# Substitutions in a nanobody against Helicobacter pylori M protein

The target is M protein from Helicobacter pylori; the sequence used may be one domain of it.

Target sequence: MLENDKQVLNNEKIELSNDITKLTAEKDDLLKTKENLTKEKENLNTDLSNAKNEASQTSQKLKDLQQKHAPYDKLEKLYAVFLEVKECLIFGFVKDTHNAMDLIGYVLSDSKYYVEEFYRKTQQELMNKNSDKGEKLVALFDLLFECIKDKKFKRLETLSSYNSACITLYPEQSSTGNIQRVVLRGYSYNDKIMPSIVDMGG

Starting nanobody, numbered sequentially along the chain: QVQLQESGGGLVQAGGSLRLSCAASGSIDDDALMGWYRQAPGKQRELVAVIWEGKTNYADSVKGRFTISRDNAKNTVYLQMDSLRPEDTAVYYCNANPLTTKGEEYWGQGTQVTVSS

Predicted starting complex, target first:
């Protein structure tokens, strides 16, 4: 009777020992798997960081190239806007203007006269409520004015209130108070002003 | 220094005409901005007409009825007012702006225009 109970307990001890061995092997396998996945995660994080750095470097190279080409983009824009409005211009040189440098060269040949005539044509077209030619002429004027190196020309500062250096876009607008929008910045040539054209609202 | 003197105001019946004159007593360049403004009792002064280097603009309320002109030889700006209405009743002021970096602007004393029904 006692001998039989001792044999049962020995069999149970062997089964538990086998179960412990099995679970220990499974634990060791899971630890290896965890270690491998941890290394893989770290490698993927490194690869991600490197890809982000390469993307950032490529973006900076693109920005640098765009900055080097900006002067040529301005000239292309100048000529493109000229083509959109050239039929509004009555200058003899229009038919002989084939690129931005032609246009700049003709304007600089008599800049006092041509800048003034561009201003006047722009003002005329701005009062045409059924056309966008006036706003395009403003863009052309602004680009051309940047090409003038004669220190006798000065652009008027942008103002928040109407003053004696302004005229209203439309004659019925108030000539007092706050400027809603500066439509065309005026300029001075020596002591004479071509006034800013402003929208007073209302 | 420039001084402006308006003349030609007065009383007129609706549908009538008046011609305002603005004589300058000083030298004003041909490229000065010249204009007529008006102020009715209890209202703000409003632009009526401007002339600048031969180009004219008018307030919508007076288009087709009023004509601004300038005689540079006489140093005088005119406002021909036709088809006058009672709402045209106001003091009319002449304005001159030489458009210089000094920012100077000149005003007349005004002339009364009264349009009766």
């Amino acid at each position: 009777m006692l001998e039989n109970d001792k044999q049962v307990l020995n069999n149970e001890k062997i089964e538990l020992s086998n179960d412990i061995t099995k679970l220990t092997a499974e634990k060791d396998d899971l630890l290896k798997t965890k270690e491998n996945l941890t290394k893989e995660k770290e490698n993927l994080n490194t690869d991600l960081s490197n890809a982000k750095n390469e993307a950032s470097q490529t973006s900076q190279k693109l920005k640098d190239l765009q900055q080097k080409h900006a002067p040529y983009d301005k000239l292309e824009k100048l000529y493109a806007v000229f083509l959109e409005v050239k039929e509004c211009l009555i200058f003899g040189f229009v038919k002989d203007t084939h690129n931005a440098m032609d246009l700049i060269g003709y304007v600089l040949s008599d800049s006092k006269y041509y800048v003034e005539e561009f201003y006047r044509k722009t003002q005329q077209e701005l009062m045409n409520k059924n056309s966008d030619k006036g706003e395009k002429l403003v863009a052309l004027f602004d680009l051309l004015f940047e090409c003038i190196k004669d220190k006798k020309f000065k652009r008027l500062e942008t103002l928040s209130s109407y003053n004696s250096a302004c005229i209203t876009l439309y004659p019925e607008q108030s000539s007092t108070g706050n400027i809603q929008r500066v439509v065309l910045r005026g300029y001075s040539y020596n002591d004479k002003i071509m006034p800013s054209i402003v929208d007073m609202g209302g | 220094q420039v001084q402006l003197q308006e003349s030609g105001g007065g009383l007129v019946q609706a549908g009538g005409s008046l011609r305002l004159s603005c004589a300058a007593s000083g030298s004003i360049d041909d490229d000065a901005l010249m204009g007529w403004y008006r102020q009715a009792p209890g209202k703000q002064r409003e632009l009526v007409a401007v002339i600048w280097e031969g180009k004219t603009n008018y307030a919508d309320s007076v288009k087709g009825r009023f004509t601004i002109s300038r005689d540079n030889a006489k140093n005088t700006v005119y406002l021909q007012m036709d088809s006058l209405r009672p709402e045209d009743t106001a003091v009319y002021y002449c304005n001159a702006n030489p458009l210089t970096t000094k920012g100077e602007e000149y005003w007349g004393q005004g002339t009364q225009v009264t349009v009766s029904s």

All structures and binding outcomes described here were computed, and none was measured in a laboratory.

1. The first mutant combined Thr101Pro and Gly103Ile, both in CDR3. It underperformed the starting design by a wide margin in silico, so the starting design remained the running best. There, Thr101 shared a backbone-to-backbone hydrogen bond with the target's Asp191 and packed against it, while the backbone of Gly103 hydrogen-bonded to the target's Ser164. The mutant had no reliable predicted placement on the target. Proline has no backbone N-H to offer a hydrogen bond, which may have contributed, but the pair doesn't show which substitution did the damage.

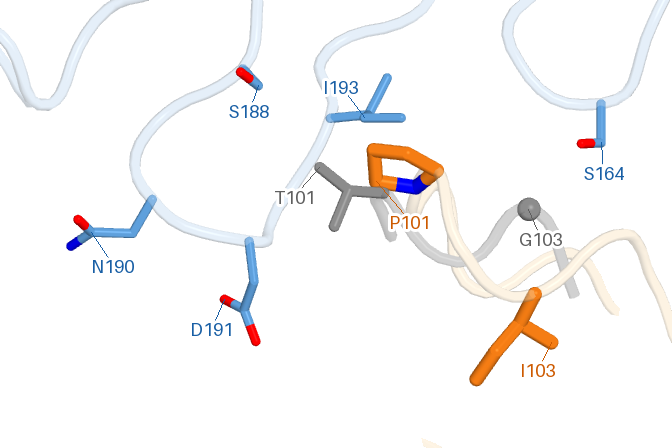
Thr101Pro and Gly103Ile laid onto the earlier design's pose, near target residues Ser164, Ser188, Asn190, Asp191 and Ile193; old side chains are gray, new ones orange and the target's residues blue. Here and below, any dashes link polar atoms that lie close in one sampled model; the description keeps to bonds found in a majority of the models.

2. Next came Glu53Ser, in CDR2. The calculation favored it over the starting design, and it became the running best. Glu53 had formed a salt bridge with the target's Arg120, but it also sat close to the target's Glu116, another negative charge. Ser53 kept a hydrogen bond to Arg120. A likely reason for the gain is that the neutral serine removed the repulsion from Glu116 without giving up Arg120 entirely.

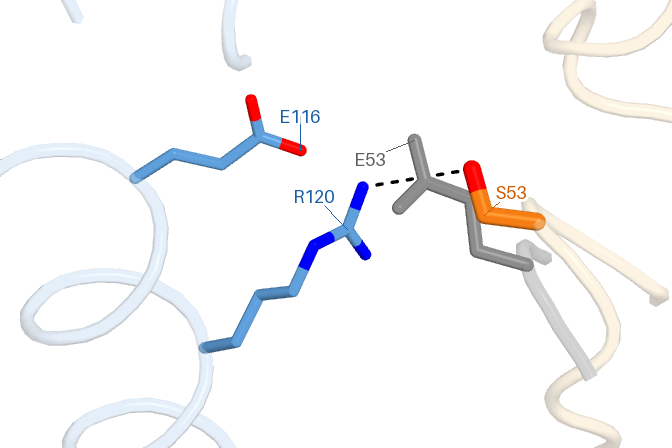
Glu53Ser, with target residues Glu116 and Arg120.

3. The third mutant carried Pro98Ala and Thr100Ser, two neighbors in CDR3. Its predicted binding was far worse, and neither substitution was kept. In the running best, the backbone of Pro98 hydrogen-bonded to the target's Lys192, and Thr100 only brushed the target's Asp191 and Ile193. With both changes, the model no longer settled on a dependable binding arrangement. Alanine is less rigid than proline, so a looser loop is one possible explanation, though the two effects cannot be separated.

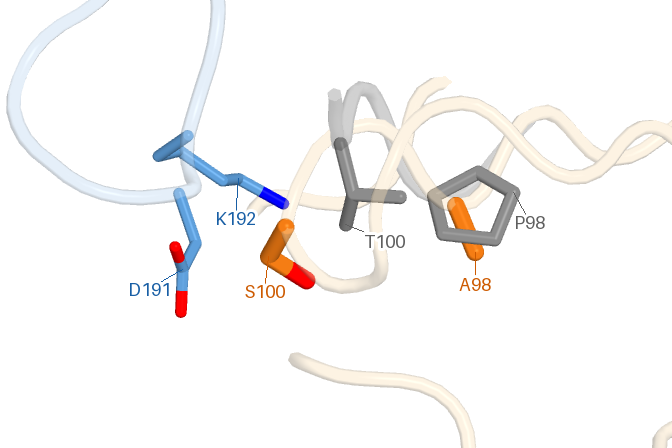
Pro98Ala and Thr100Ser laid onto the earlier design's pose, with target residues Asp191 and Lys192.

4. Asn97Tyr changed another CDR3 residue. The calculation strongly disfavored it, and the running best stood. The side chain of Asn97 had made a hydrogen bond to the backbone of the target's Ser164, in a loop. Once tyrosine replaced it, the predicted complex lost its defined position. Tyrosine is much bulkier than asparagine, so it probably could not fit the same space or replace that bond.

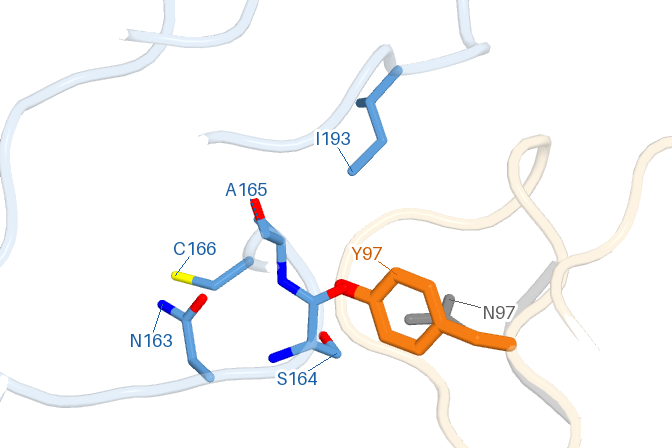
Asn97Tyr laid onto the earlier design's pose, with target residues Asn163, Ser164, Ala165, Cys166 and Ile193.

5. In CDR2, Lys55His was tried. This mutant underperformed the running best in silico, plainly but not drastically, and was dropped. Lys55 had sat near the target's Arg120, positive beside positive, and His55 made only slight contact with the same residue. Elsewhere, the salt bridge to the target's Lys192 passed from the binder's Asp31 to its Asp29. Easing a like-charge pairing might have been expected to help, so these contacts don't account for the result.

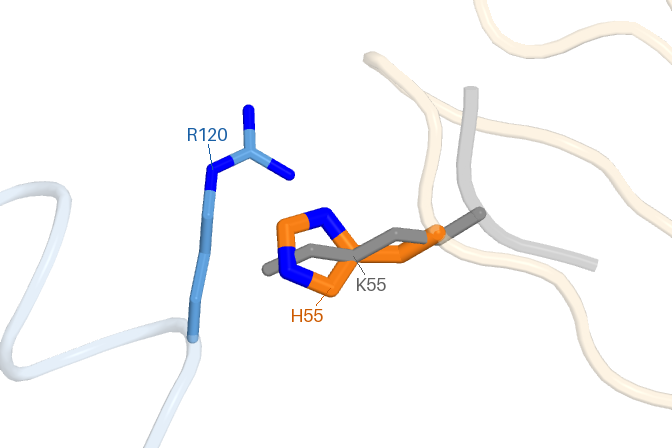
Lys55His, with target residue Arg120.

6. Leu99Met exchanged one greasy CDR3 side chain for another. It ranked worse than the running best, so Leu99 stayed. Both residues shared a backbone-to-backbone hydrogen bond with the target's Ile193, and both packed against Ile193 and Pro195. The mutant even gained a salt bridge between the binder's Asp29 and the target's Lys192. The listed contacts therefore don't explain the loss; they show only that leucine was preferred here over a side chain of similar character.

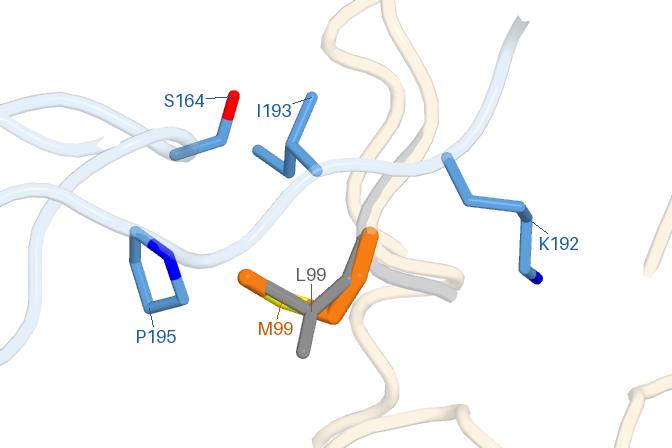
Leu99Met, with target residues Ser164, Lys192, Ile193 and Pro195.

7. Thr101Ser returned to a CDR3 position already changed in the first mutant, this time on its own. The predicted outcome was far worse, and the running best was unchanged. Thr101 had both bonded through its backbone to the target's Asp191 and packed against it. With serine, no convincing bound pose emerged. Serine is threonine without a methyl group, so lost packing may have played a part, although so small a change hardly explains so large a drop.

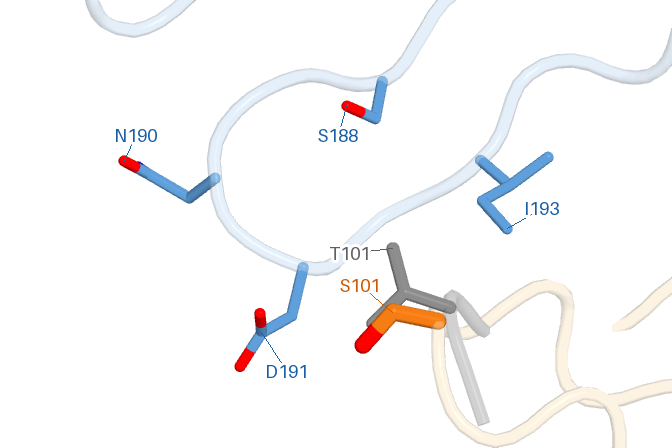
Thr101Ser, with target residues Ser188, Asn190, Asp191 and Ile193.

8. Ala59His placed a larger, polar ring at the end of CDR2. This mutant outperformed the running best in silico and replaced it. Ala59 had made only passing contact with the target's Pro171 and Glu172, whereas His59 packed against Glu172. The binder's Asp29 also gained a salt bridge with the target's Lys192, while its Glu105 no longer packed on the target's Ser164. The likeliest benefit is the extra surface histidine offered where alanine was too short to reach well.

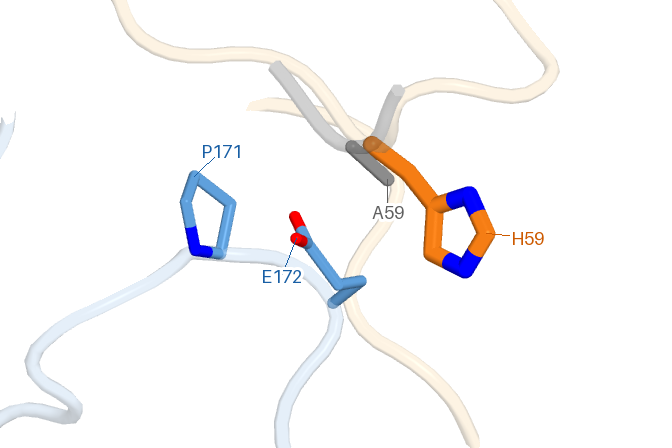
Ala59His, with target residues Pro171 and Glu172.

9. Asp29Gln in CDR1 was paired with Thr101Asp in CDR3. The calculation disfavored the pair heavily, and both were discarded. Asp29 had formed a salt bridge with the target's Lys192, and Thr101 had bonded to and packed on the target's Asp191. The mutant yielded no believable docked structure. Aspartate at 101 would put a negative charge beside Asp191, a plausible source of repulsion, but the loss of Asp29's charge could also have mattered.

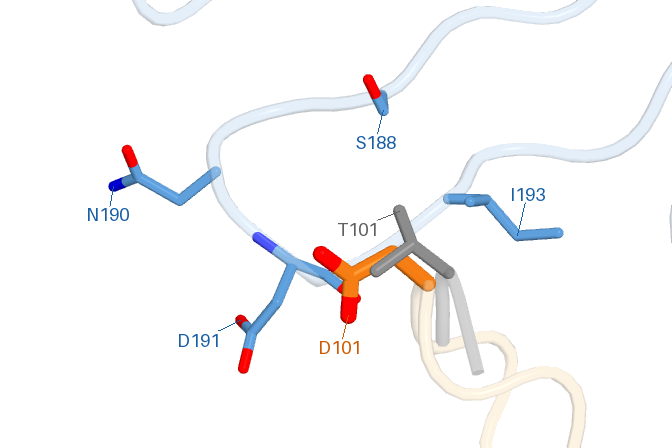
Thr101Asp laid onto the earlier design's pose, with target residues Ser188, Asn190, Asp191 and Ile193.

10. Asp31Ile swapped an acid in CDR1 for a greasy side chain. Predicted binding was worse, and the running best kept its aspartate. Asp31 had formed a salt bridge with the target's Lys192; Ile31 still packed against that lysine but could not pair with its charge. That missing attraction is the simplest explanation for the decline.

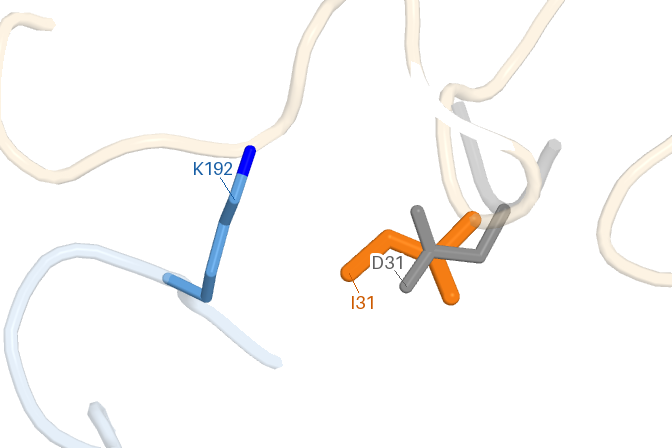
Asp31Ile, with target residue Lys192.

11. Trp52Phe replaced a large CDR2 aromatic with a smaller one. The mutant fell far behind the running best in silico and was rejected. Trp52 had packed on the target's Tyr119, Met194 and Pro195. Phe52 touched all of these and Gln123 too, while Leu33 and Thr101 of the binder gained packing on the target's Ile167 and Ile193. The binder's Asp31 also came close to the target's Glu116, a like charge. Phenylalanine's smaller surface may be part of the story, but the contact pattern alone doesn't explain so large a loss.

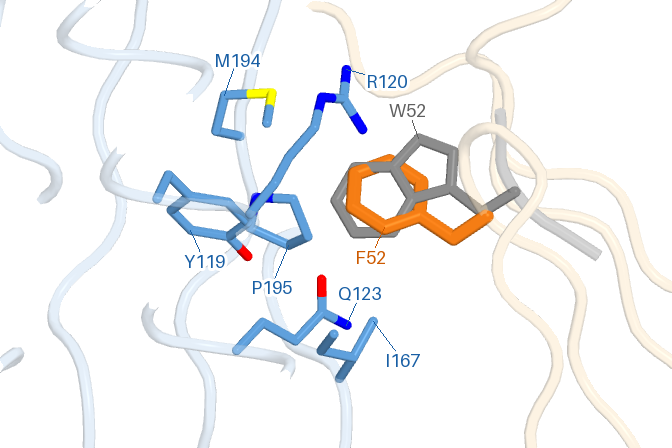
Trp52Phe, with target residues Tyr119, Arg120, Gln123, Ile167, Met194 and Pro195.

12. Met34Leu in CDR1 came together with Gly103Leu in CDR3. The calculation favored this mutant, and both substitutions were carried into the new running best. Position 34 had no steady contact with the target before or after. At 103, the backbone hydrogen bond from glycine to the target's Ser164 gave way to leucine packing on Ser164 and Ala165. The added nonpolar surface probably helped, though a contribution from Met34Leu can't be ruled out.

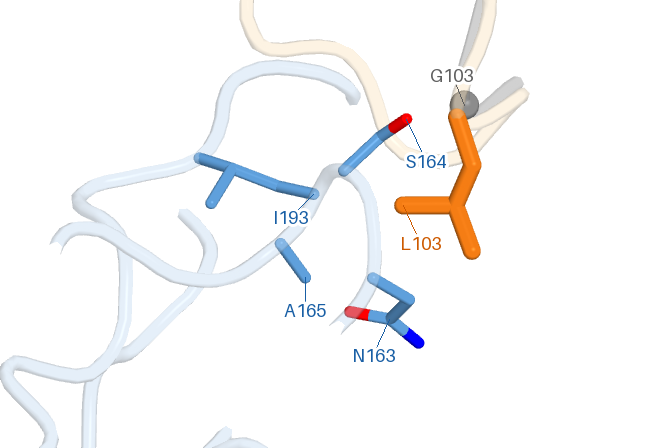
Gly103Leu, with target residues Asn163, Ser164, Ala165 and Ile193.

13. Trp52Phe was tried again, now with Gly54Glu beside it in CDR2. This mutant was predicted to bind far less well, and the running best held. Phe52 packed on the target's Met194 and Pro195 but no longer on Tyr119. Neither Gly54 nor Glu54 made steady contact with the target. Leu33 and Asn57 of the binder gained packing on the target's Ile167 and Pro171, without rescuing the result. The smaller ring's lost contact with Tyr119 is a reasonable suspect, but the pair leaves Glu54's share open.

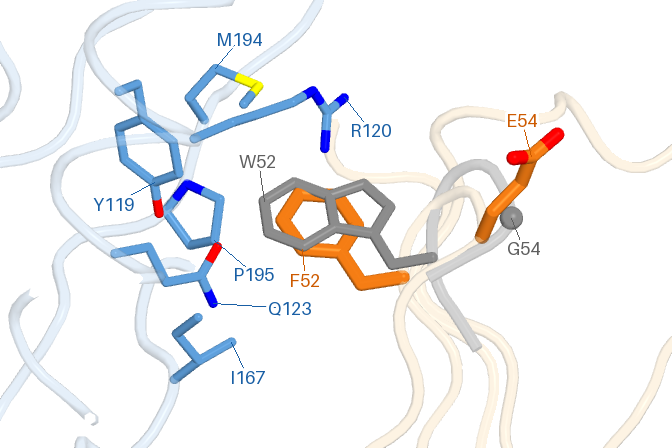
Trp52Phe and Gly54Glu, with target residues Tyr119, Arg120, Gln123, Ile167, Met194 and Pro195.

14. Ala32Pro in CDR1 accompanied Trp52Phe in the next mutant. It too trailed the running best by a large margin in silico, and neither change was retained. Phe52 again lacked the packing on the target's Tyr119, and Pro32 only grazed Lys192. The binder's Asp31 exchanged its salt bridge with Lys192 for one with the target's Arg120, kept a backbone hydrogen bond to Lys192, and ended up near the like-charged Glu116. That rearranged charge pairing may have cost something, but the two substitutions can't be told apart.

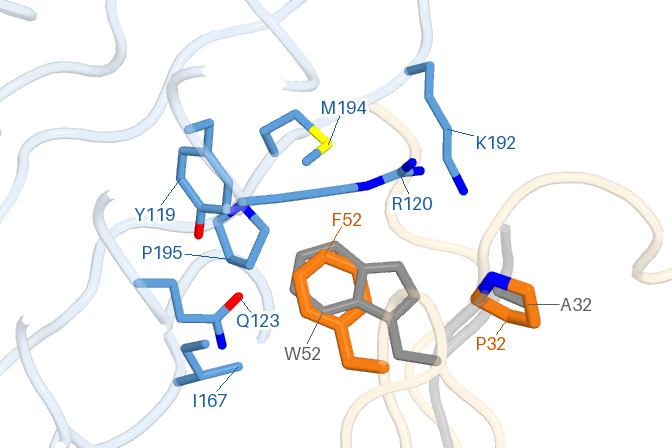
Ala32Pro and Trp52Phe, with target residues Tyr119, Arg120, Gln123, Ile167, Lys192, Met194 and Pro195.

15. The last mutant joined Trp52Met in CDR2 to Leu99Glu in CDR3. It was strongly disfavored by the calculation, leaving the running best in place. Trp52 had packed on the target's Tyr119, Met194 and Pro195, and Leu99 on Ile193 and Pro195. With both replaced, no binding mode could be assigned with confidence. Glutamate would set a charge against a nonpolar patch, a likely penalty, but losing tryptophan's aromatic surface may have contributed as well.

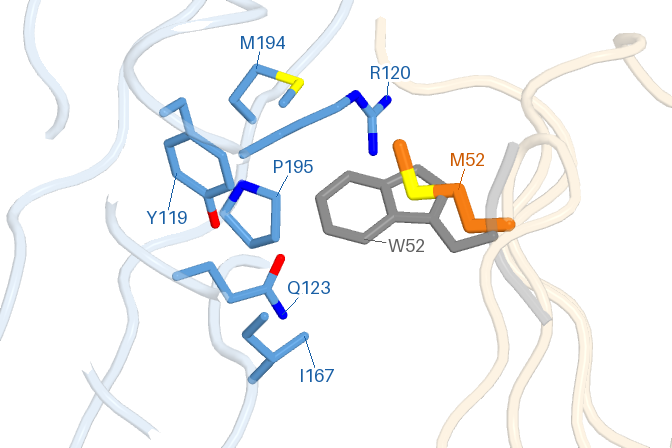
Trp52Met laid onto the earlier design's pose, with target residues Tyr119, Arg120, Gln123, Ile167, Met194 and Pro195.

The overall best was therefore the mutant from the twelfth trial, carrying Glu53Ser, Ala59His, Met34Leu and Gly103Leu. Its predicted binding was far better than the starting design's.

Final nanobody: QVQLQESGGGLVQAGGSLRLSCAASGSIDDDALLGWYRQAPGKQRELVAVIWSGKTNYHDSVKGRFTISRDNAKNTVYLQMDSLRPEDTAVYYCNANPLTTKLEEYWGQGTQVTVSS

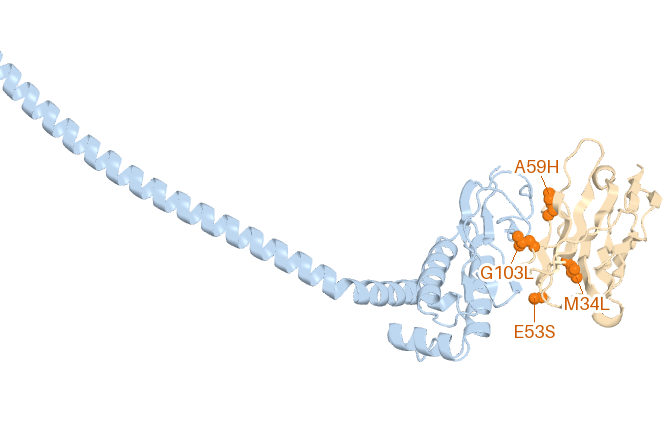
The whole final complex, with the target in pale blue, the binder in pale orange and the side chains that differ from the start as orange spheres.

What does this target want from a binder? The predictions favor a broad aromatic at 52, against Tyr119, Met194 and Pro195: phenylalanine fell far short alone and in two pairs, and methionine failed in a pair. They favor leucine at 99, facing Ile193 and Pro195; methionine was worse, and glutamate failed alongside another change. Threonine suits 101, beside Asp191, where serine alone was enough to upset the prediction. Asparagine suits 97, where its side chain reaches the backbone of Ser164.

Lys192 calls for negative charge, best supported at 31 and less certainly at 29, which was tested only in a pair. Near Arg120 and Glu116, a small polar residue at 53 was preferred to an acid, and lysine at 55 was preferred to histidine for reasons the contacts don't reveal. Histidine at 59 adds useful contact with Glu172. Leucine at 103 looks favorable against Ser164 and Ala165, though it arrived with Met34Leu, and isoleucine there failed beside Thr101Pro. The main things to avoid are shrinking the aromatic at 52, adding bulk at 97 and disturbing 101.